# Substitutions in a minibinder against a dihydroneopterin aldolase/epimerase domain-containing protein

The target was a dihydroneopterin aldolase/epimerase domain-containing protein from Pseudomonadota.

Target sequence: MNKTNIIKIFEHKKKIKSKEIIFVKNYTCKAIIGYHAFEKVKPQKLRFNVEVLSKKKKVIDGNLNSVINYEEIINKINFFLKKKYNFLESFANDLINEIFLNQNILNIKIKIEKLNIIKNTESVGIEFTKTRNDYEKL

Starting binder sequence: QSRLEAFLRRGFASPRFSKLYIKLFRLIHQKRERLRQSGDPSKAQIRRFKSLFRQFRQVSDEEAARRIMRELEAL

This is the structural model for those sequences.
Amino acid sequence: MNKTNIIKIFEHKKKIKSKEIIFVKNYTCKAIIGYHAFEKVKPQKLRFNVEVLSKKKKVIDGNLNSVINYEEIINKINFFLKKKYNFLESFANDLINEIFLNQNILNIKIKIEKLNIIKNTESVGIEFTKTRNDYEKL
Amino acid sequence: QSRLEAFLRRGFASPRFSKLYIKLFRLIHQKRERLRQSGDPSKAQIRRFKSLFRQFRQVSDEEAARRIMRELEAL
């Protein structure tokens, strides 16, 4: 092993940082969302599955600011569900943009399902994945 | 970040600020998209936009939000 390989290995390890995945699994709620008139007057049953890849923070036991707060993800979902949207895609775009305001978030995957709305299906929906690079590209 | 989290916990008690926040939120993201599409924004424009984005992340009152909106529109 030559000196160049040793230097590359050291530089690679120096760049490796701890990461964690924070998730919300099967958050089910009712909300008004959709294009059709019947969707605008009757709440639909929605199911959310969210995964965020985050830089690991130093954990201070008892200090909620020292951990990624998955309750804040739910609060953000609920905040935007109070706004009017015709398409799940528009809702997801606003939600993803808001979650990325947390500088520690590196990647987000969101699955949104409308439950029991199409005959012979349990659900229909969308899934989005977005990276920090895609979010900040300028 | 903690300032934004505190806003979200309190924002539901202030419909006026919540409405203003969403306008600013959409405006700043639209502005970023327009800068991406321009193809060759100046270094000064990019630097000014990034400064406004940092201020937006910290916004907690109507006066600050309206000031950032005015500066984004002038950019």

All structures and binding effects described here were computed, and only experiments could confirm them.

## Step 1: F25Y + I46Y + F49L

Binder F25, on helix 2, lay against target F80, D94, N97, E98 and L101. On helix 3, F49 rested on target L138, which I46 grazed. The new interface was predicted to be far worse than that of the starting design, which remained the reference, the best design so far. No reliable pose emerged. The added hydroxyl may have crowded position 25, but the other substitutions could also have been responsible.

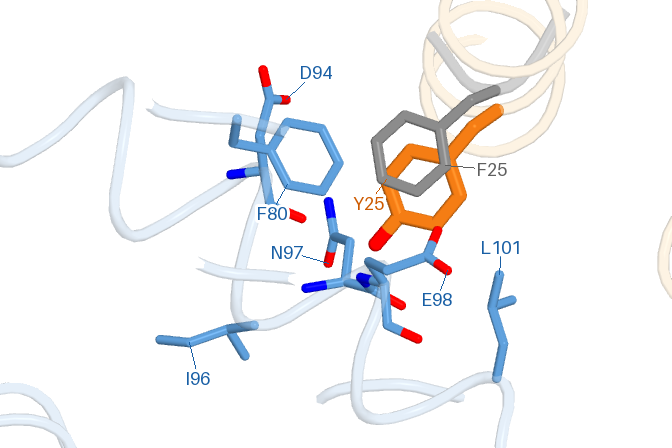
F25Y overlaid on the earlier pose near target F80, N97 and E98, with the old side chain gray, the new one orange and target residues blue. The close-ups each come from a single predicted structure, whose polar contacts are dashed; the text counts only contacts that most of the models share.

## Step 2: E5K + F25K

Binder E5 had no steady contact, whereas F25 covered the patch around target F80. The variant was predicted to bind far more loosely, could not be placed with confidence and was dropped. A flexible, charged lysine was probably a poor substitute for a flat ring, even near two target acids.

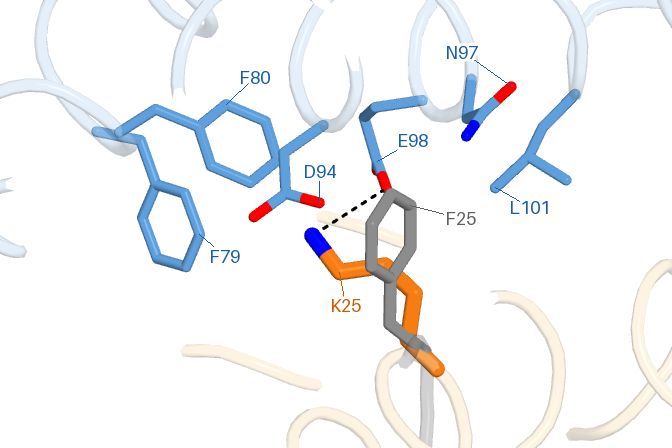
F25K near target F80, D94 and E98.

## Step 3: L8Y + S18H + F25H

Binder L8, on helix 1, had no lasting partner, S18 brushed target F79 and K83, and F25 occupied the F80 patch. The predicted effect on binding was favorable, and the variant became the reference.

In a shifted pose, Y8 lay against target N75, K76 and F79. H18 hydrogen-bonded to the backbone of target F79 and packed against F79, K82 and K83. H25 kept most of the old ring's contacts and added hydrogen bonds to the side chain and backbone of target E98. Histidine plausibly suited this partly polar patch, although the credit could not be divided among the three.

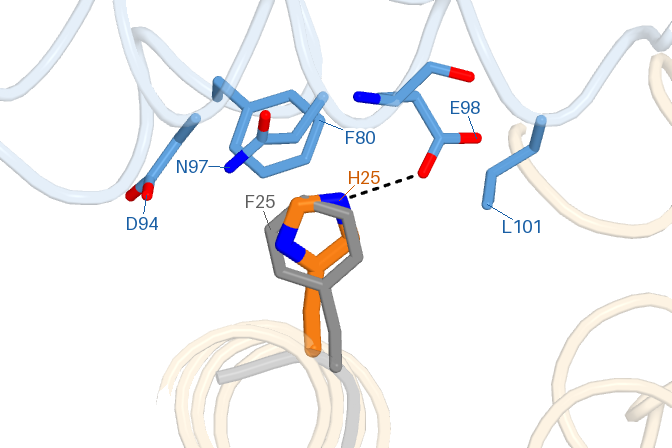
F25H among target F80, D94, N97, E98 and L101.

## Step 4: R26D + E63R

Binder R26 formed a salt bridge with target D94 but sat near the like-charged K83, while E63 lay off the interface. The computed interface was about equal to that of the reference, which was kept. D26 bridged to target K83 and now faced like charge at D94, and R63 found no partner. The reversal apparently traded one attraction and one repulsion for another such pair.

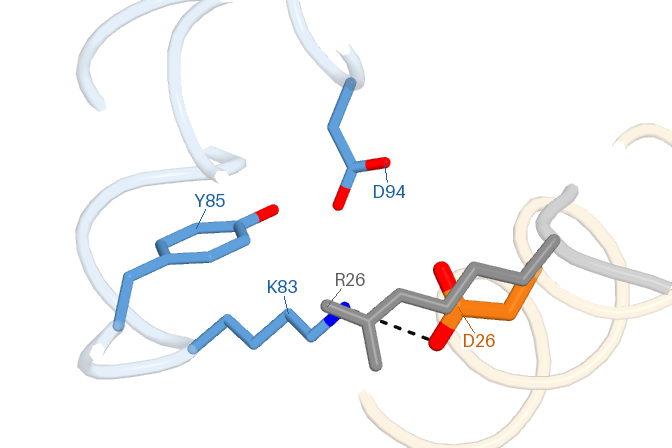
R26D with target K83, Y85 and D94.

## Step 5: F12E + E63R

Binder F12 packed against target N78 and F79, and its backbone hydrogen-bonded to K82; E63 had no partner. The variant was predicted to bind much like the reference and was not adopted. Neither new residue made steady contact, suggesting that the F12 contacts contributed little.

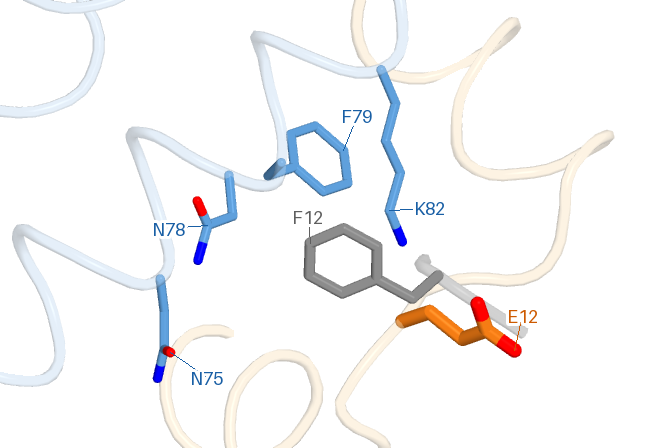
F12E beside target N78, F79 and K82.

## Step 6: S2G + L4P

In the binder's N-terminal loop, S2 had no steady partner and L4 grazed target E72. The modelled effect on binding was favorable, and both substitutions were carried forward. G2 only skimmed target N102 and P4 made no lasting contact, but binder R3 gained a salt bridge to target E98, and binder R36 a hydrogen bond to the backbone of target K137. Flexible glycine and rigid proline may have helped indirectly by redirecting the loop.

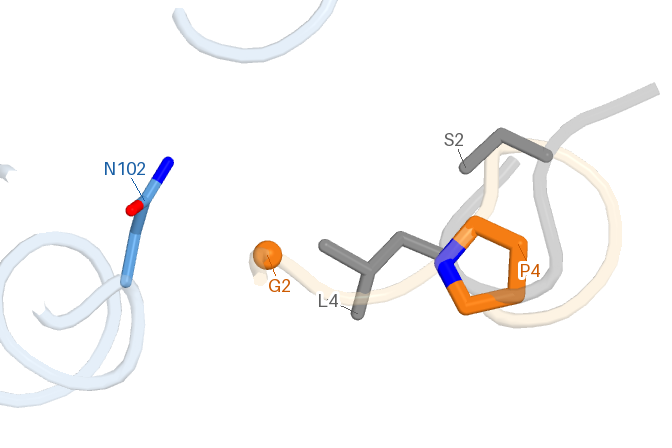
S2G + L4P near target N102, with the old binder overlaid on the new pose.

## Step 7: Y21R + H25K

Binder Y21 rested on target F79 and E98, H25 rested on F80, D94 and N97, and both hydrogen-bonded to E98. The predicted interface was far poorer than the reference's, and the pair was discarded. No dependable pose was found. As in step 2, positive charge seemed unable to replace ring packing near these acids.

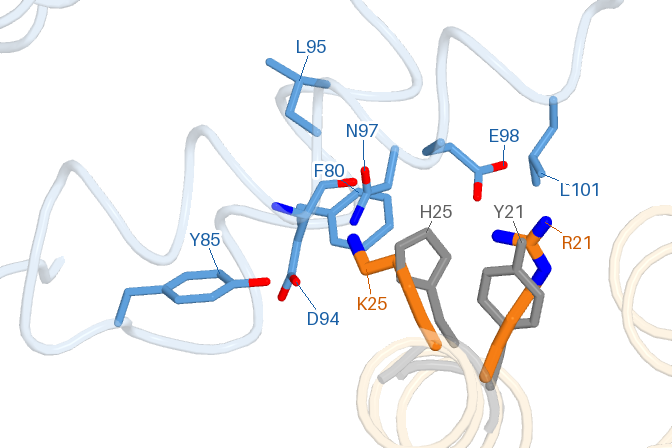
Y21R + H25K overlaid on the earlier pose near target F80, D94 and E98.

## Step 8: S14D + F53H

Binder S14 sat in a loop without a partner, and F53, on helix 3, packed against target L101. The variant was predicted to bind more tightly and became the reference. D14 stayed out of contact, while H53 packed against target Y135 and hydrogen-bonded to it. Binder R57 took up packing on target L101. Histidine's ability to pack and hydrogen-bond at once was the likelier cause, though it was not tested alone.

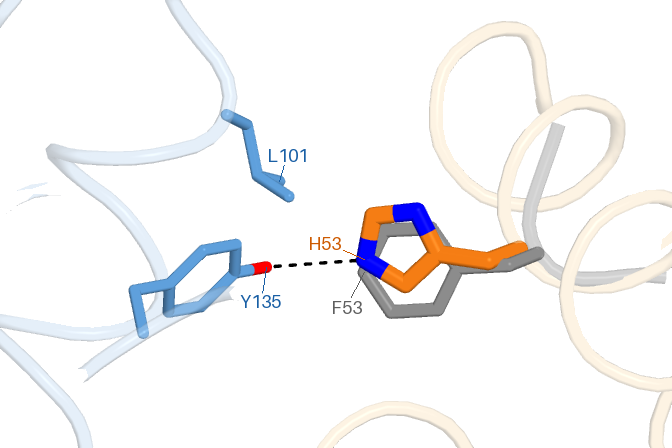
F53H with target L101 and Y135.

## Step 9: G11A + S60A

The backbone of binder G11, on helix 1, hydrogen-bonded to target K82; S60 had no steady contact. The computed effect on binding was strongly detrimental, so the reference stood. A11 touched target F79 but lost the bond to K82, and binder H29 lost its hold on target Y135. Even a methyl group may have hindered the helix's close approach.

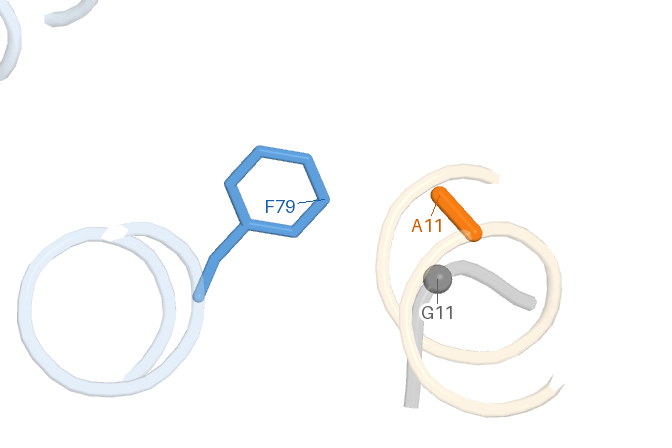
G11A beside target F79.

## Step 10: G11A + R48K

Binder G11, bonded to target K82, was again replaced, now together with R48, which had no partner. The interface was predicted to be far worse than the reference's, and the variant was dropped. K48 made no contact, A11 again met target F79 in place of K82, and binder H29 again lost its hydrogen bond to target Y135. The same pattern with a different companion implicated G11A.

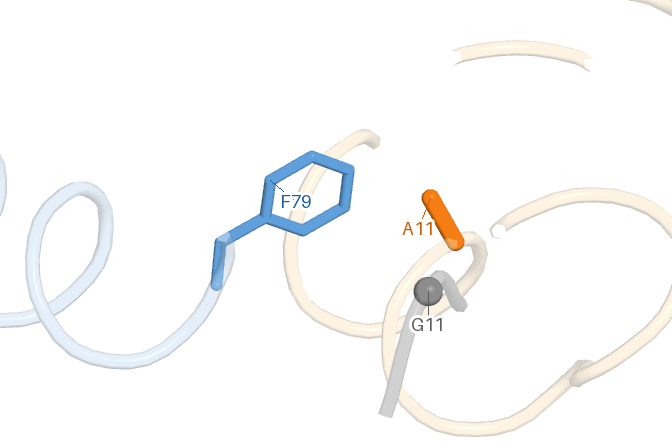
G11A next to target F79.

## Step 11: Q1R + E5F + R57I

Binder Q1 brushed target N65 and the stretch from L101 to N104, E5 grazed N75, and R57 lay along L101 and Q103. Predicted binding was far looser, and none of the three was kept. No trustworthy pose resulted. A short, branched isoleucine might have lacked arginine's reach, but the N-terminal substitutions left the cause uncertain.

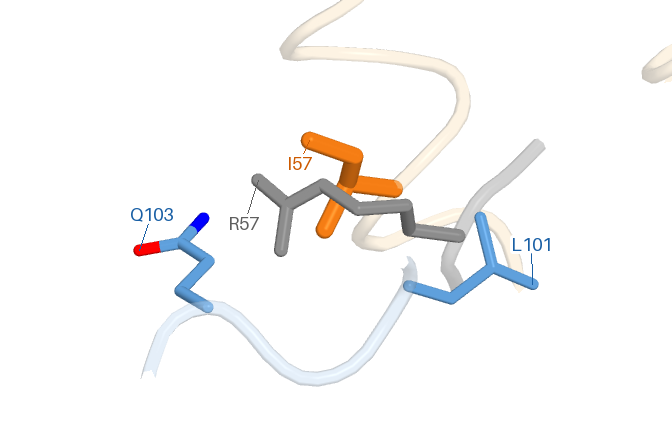
R57I near target L101 and Q103.

## Step 12: Q1L + R26L

Binder Q1 touched the target only lightly, while R26 bridged to target D94 near K83. The predicted effect on binding was severely detrimental, leaving the reference unchanged. The variant had no settled pose. Leucine could pair with neither neighboring charge, unlike the aspartate of step 4, although losing Q1 may also have mattered.

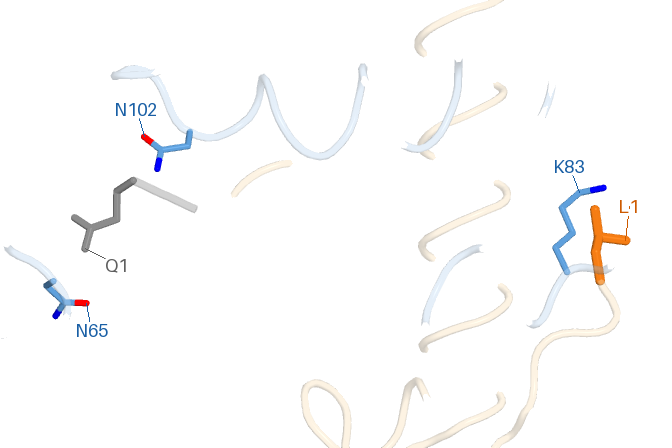
Q1L overlaid on the earlier pose, with target N65, K83 and N102.

## Step 13: H18F + I46Y

Binder H18 hydrogen-bonded to the backbone of target F79 and packed against F79 and K82, while I46 rested on L138. The computed interface fell far below the reference's, and the pair was rejected. No pose was convincing. Phenylalanine could not supply histidine's hydrogen bond, but the bulky I46Y, also present in step 1, was equally suspect.

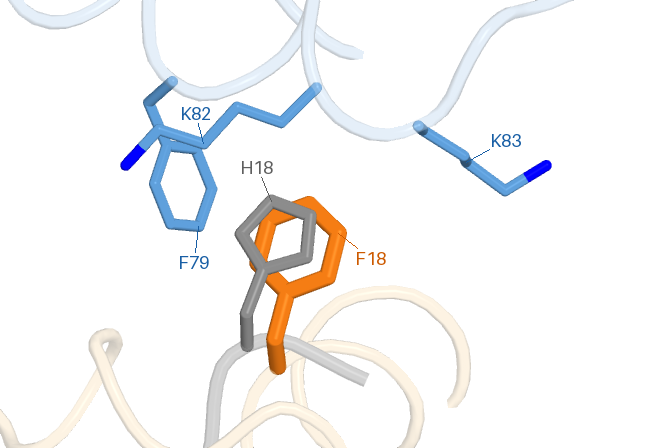
H18F near target F79, K82 and K83.

## Step 14: Y8A + L35A

Binder Y8 packed against target K76, F79 and E98 and hydrogen-bonded to E98, whereas L35 grazed L138. The variant was expected to bind far more loosely, lacked a reliable pose and was set aside. Removing the tyrosine, with its much broader contact, was probably the greater loss.

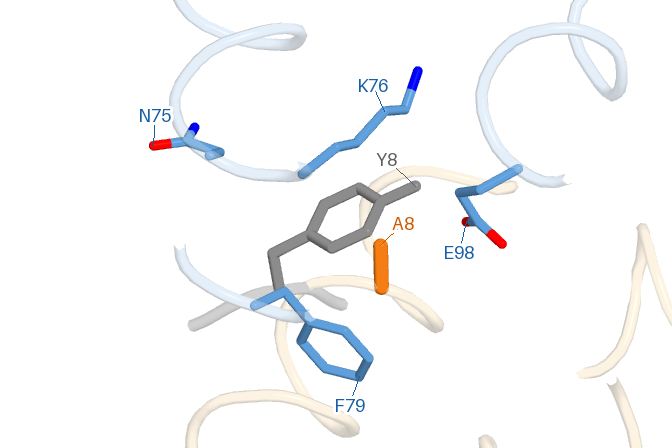
Y8A overlaid on the earlier pose near target K76, F79 and E98.

## Step 15: F17I + R26D

Binder F17 had no steady contact, and R26 still paired with target D94 near K83. The predicted effect on binding was favorable, making this variant the reference. I17 stayed off the target, and D26 bridged to K83 while remaining near D94. Binder Y8 moved its hydrogen bond from target E98 to E72, and binder R9 gained a salt bridge to E72 as R3 lost its bridge to E98. Since R26D had been part of a neutral pair in step 4, the gain may have depended on F17I or on substitutions adopted in between.

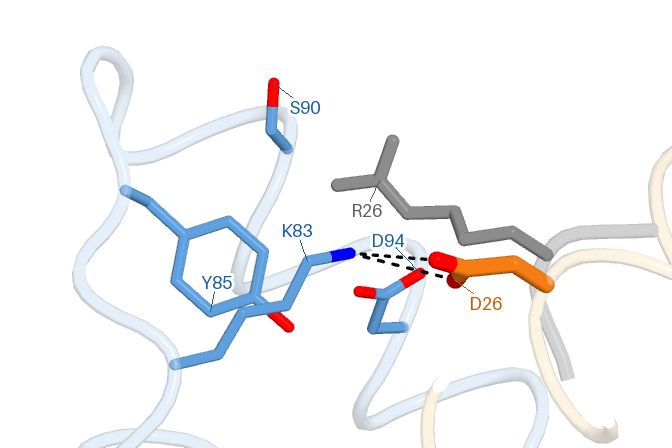
R26D with target K83, Y85, S90 and D94.

## Step 16: Y8F + K50F

Binder Y8 hydrogen-bonded to target E72 and packed against E72, K76 and F79; K50 skimmed L138. The interface was predicted to be worse than the reference's, and neither substitution was retained. F8 kept target K76 and F79 but lost E72, while F50 packed against L138. Binder H25 also lost a hydrogen bond to target E98. The tyrosine hydroxyl probably helped seat helix 1, though K50F could have contributed to the decline.

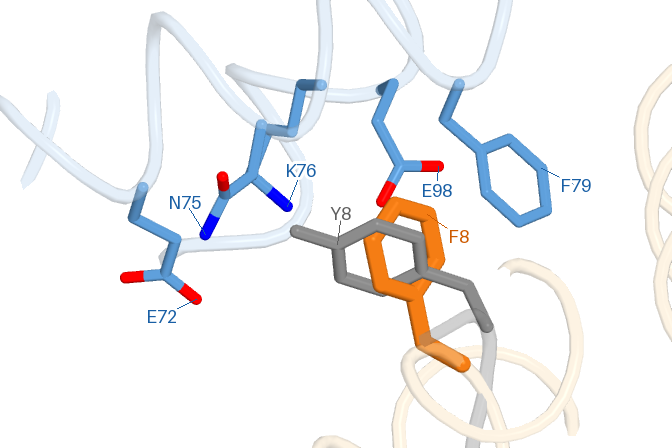
Y8F with target E72, K76 and F79.

## Step 17: Y21M + H53Y

Binder Y21 packed against target F79 and E98 and hydrogen-bonded to E98, while H53 packed against and bonded to Y135. Modelled binding was far looser, so the reference held. M21 retained only target F79, and Y53 kept the hydrogen bond to Y135 without the packing. Binder Y8 and R9 also let go of target E72. Either substitution may have unseated the binder.

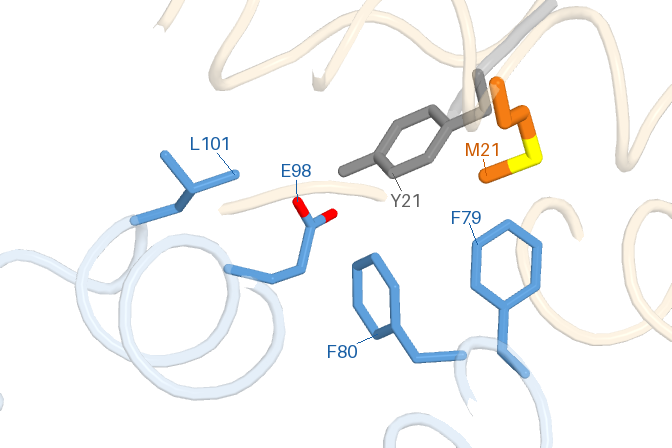
Y21M near target F79, F80 and E98.

## Step 18: Y21V + L35S

Binder Y21 spanned target F79 and E98, and L35 lightly touched L138. The computed effect on binding was strongly detrimental, and the variant was discarded. S35 packed against target L138, but V21 reached only F79, and binder H25 lost its bond to the backbone of target E98. Together with steps 7 and 17, this suggested that position 21 needed tyrosine's ring and hydroxyl.

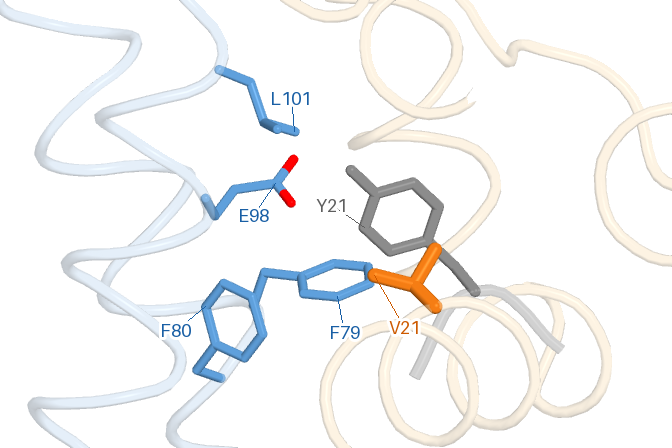
Y21V near target F79, F80 and E98.

## Step 19: G11L + H25Y

Binder G11 bonded to target K82 through its backbone, and H25 sat on the F80 patch, hydrogen-bonded to E98. The predicted interface was far worse than the reference's, with no credible pose, and the pair was dropped. Both substitutions added bulk where earlier steps had suggested little room.

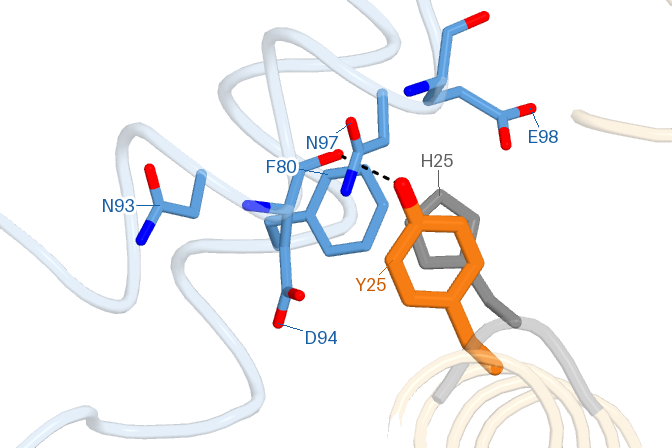
H25Y overlaid on the earlier pose near target F80, D94, N97 and E98.

## The final design

The best design came from step 15 and carried S2G + L4P + L8Y + S14D + F17I + S18H + F25H + R26D + F53H. It had a confidently modelled interface and was predicted to bind far better than the starting design.

Final binder sequence: QGRPEAFYRRGFADPRIHKLYIKLHDLIHQKRERLRQSGDPSKAQIRRFKSLHRQFRQVSDEEAARRIMRELEAL

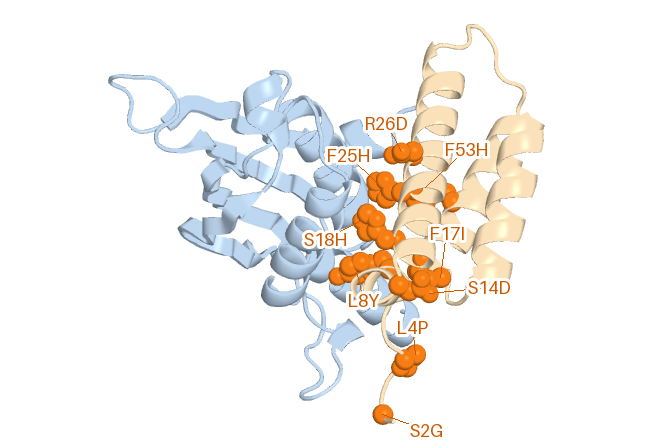
The final complex, with the target pale blue, the binder pale orange and side chains differing from the start as orange spheres.

## What this target wants from a binder

The predictions favored rings that both packed and hydrogen-bonded. Around target F79 and F80, binder Y8 reached target E72, H18 the F79 backbone, and Y21 and H25 reached E98. At the target's C-terminal end, binder H29 and H53 engaged Y135, R32 and R36 bonded to the backbone, and I46 covered L138. Binder F56 and R57 rested on target L101, and R9 paired with target E72.

They also favored glycine at binder position 11 and a charged residue at 26, able to pair with target K83 or D94, while F12 appeared replaceable. They disfavored any side chain at 11, lysine or tyrosine at 25, loss of either tyrosine at 8 or 21, and possibly tyrosine at 46. Because substitutions always came in groups, these preferences remained inferences, firmest where several variants agreed.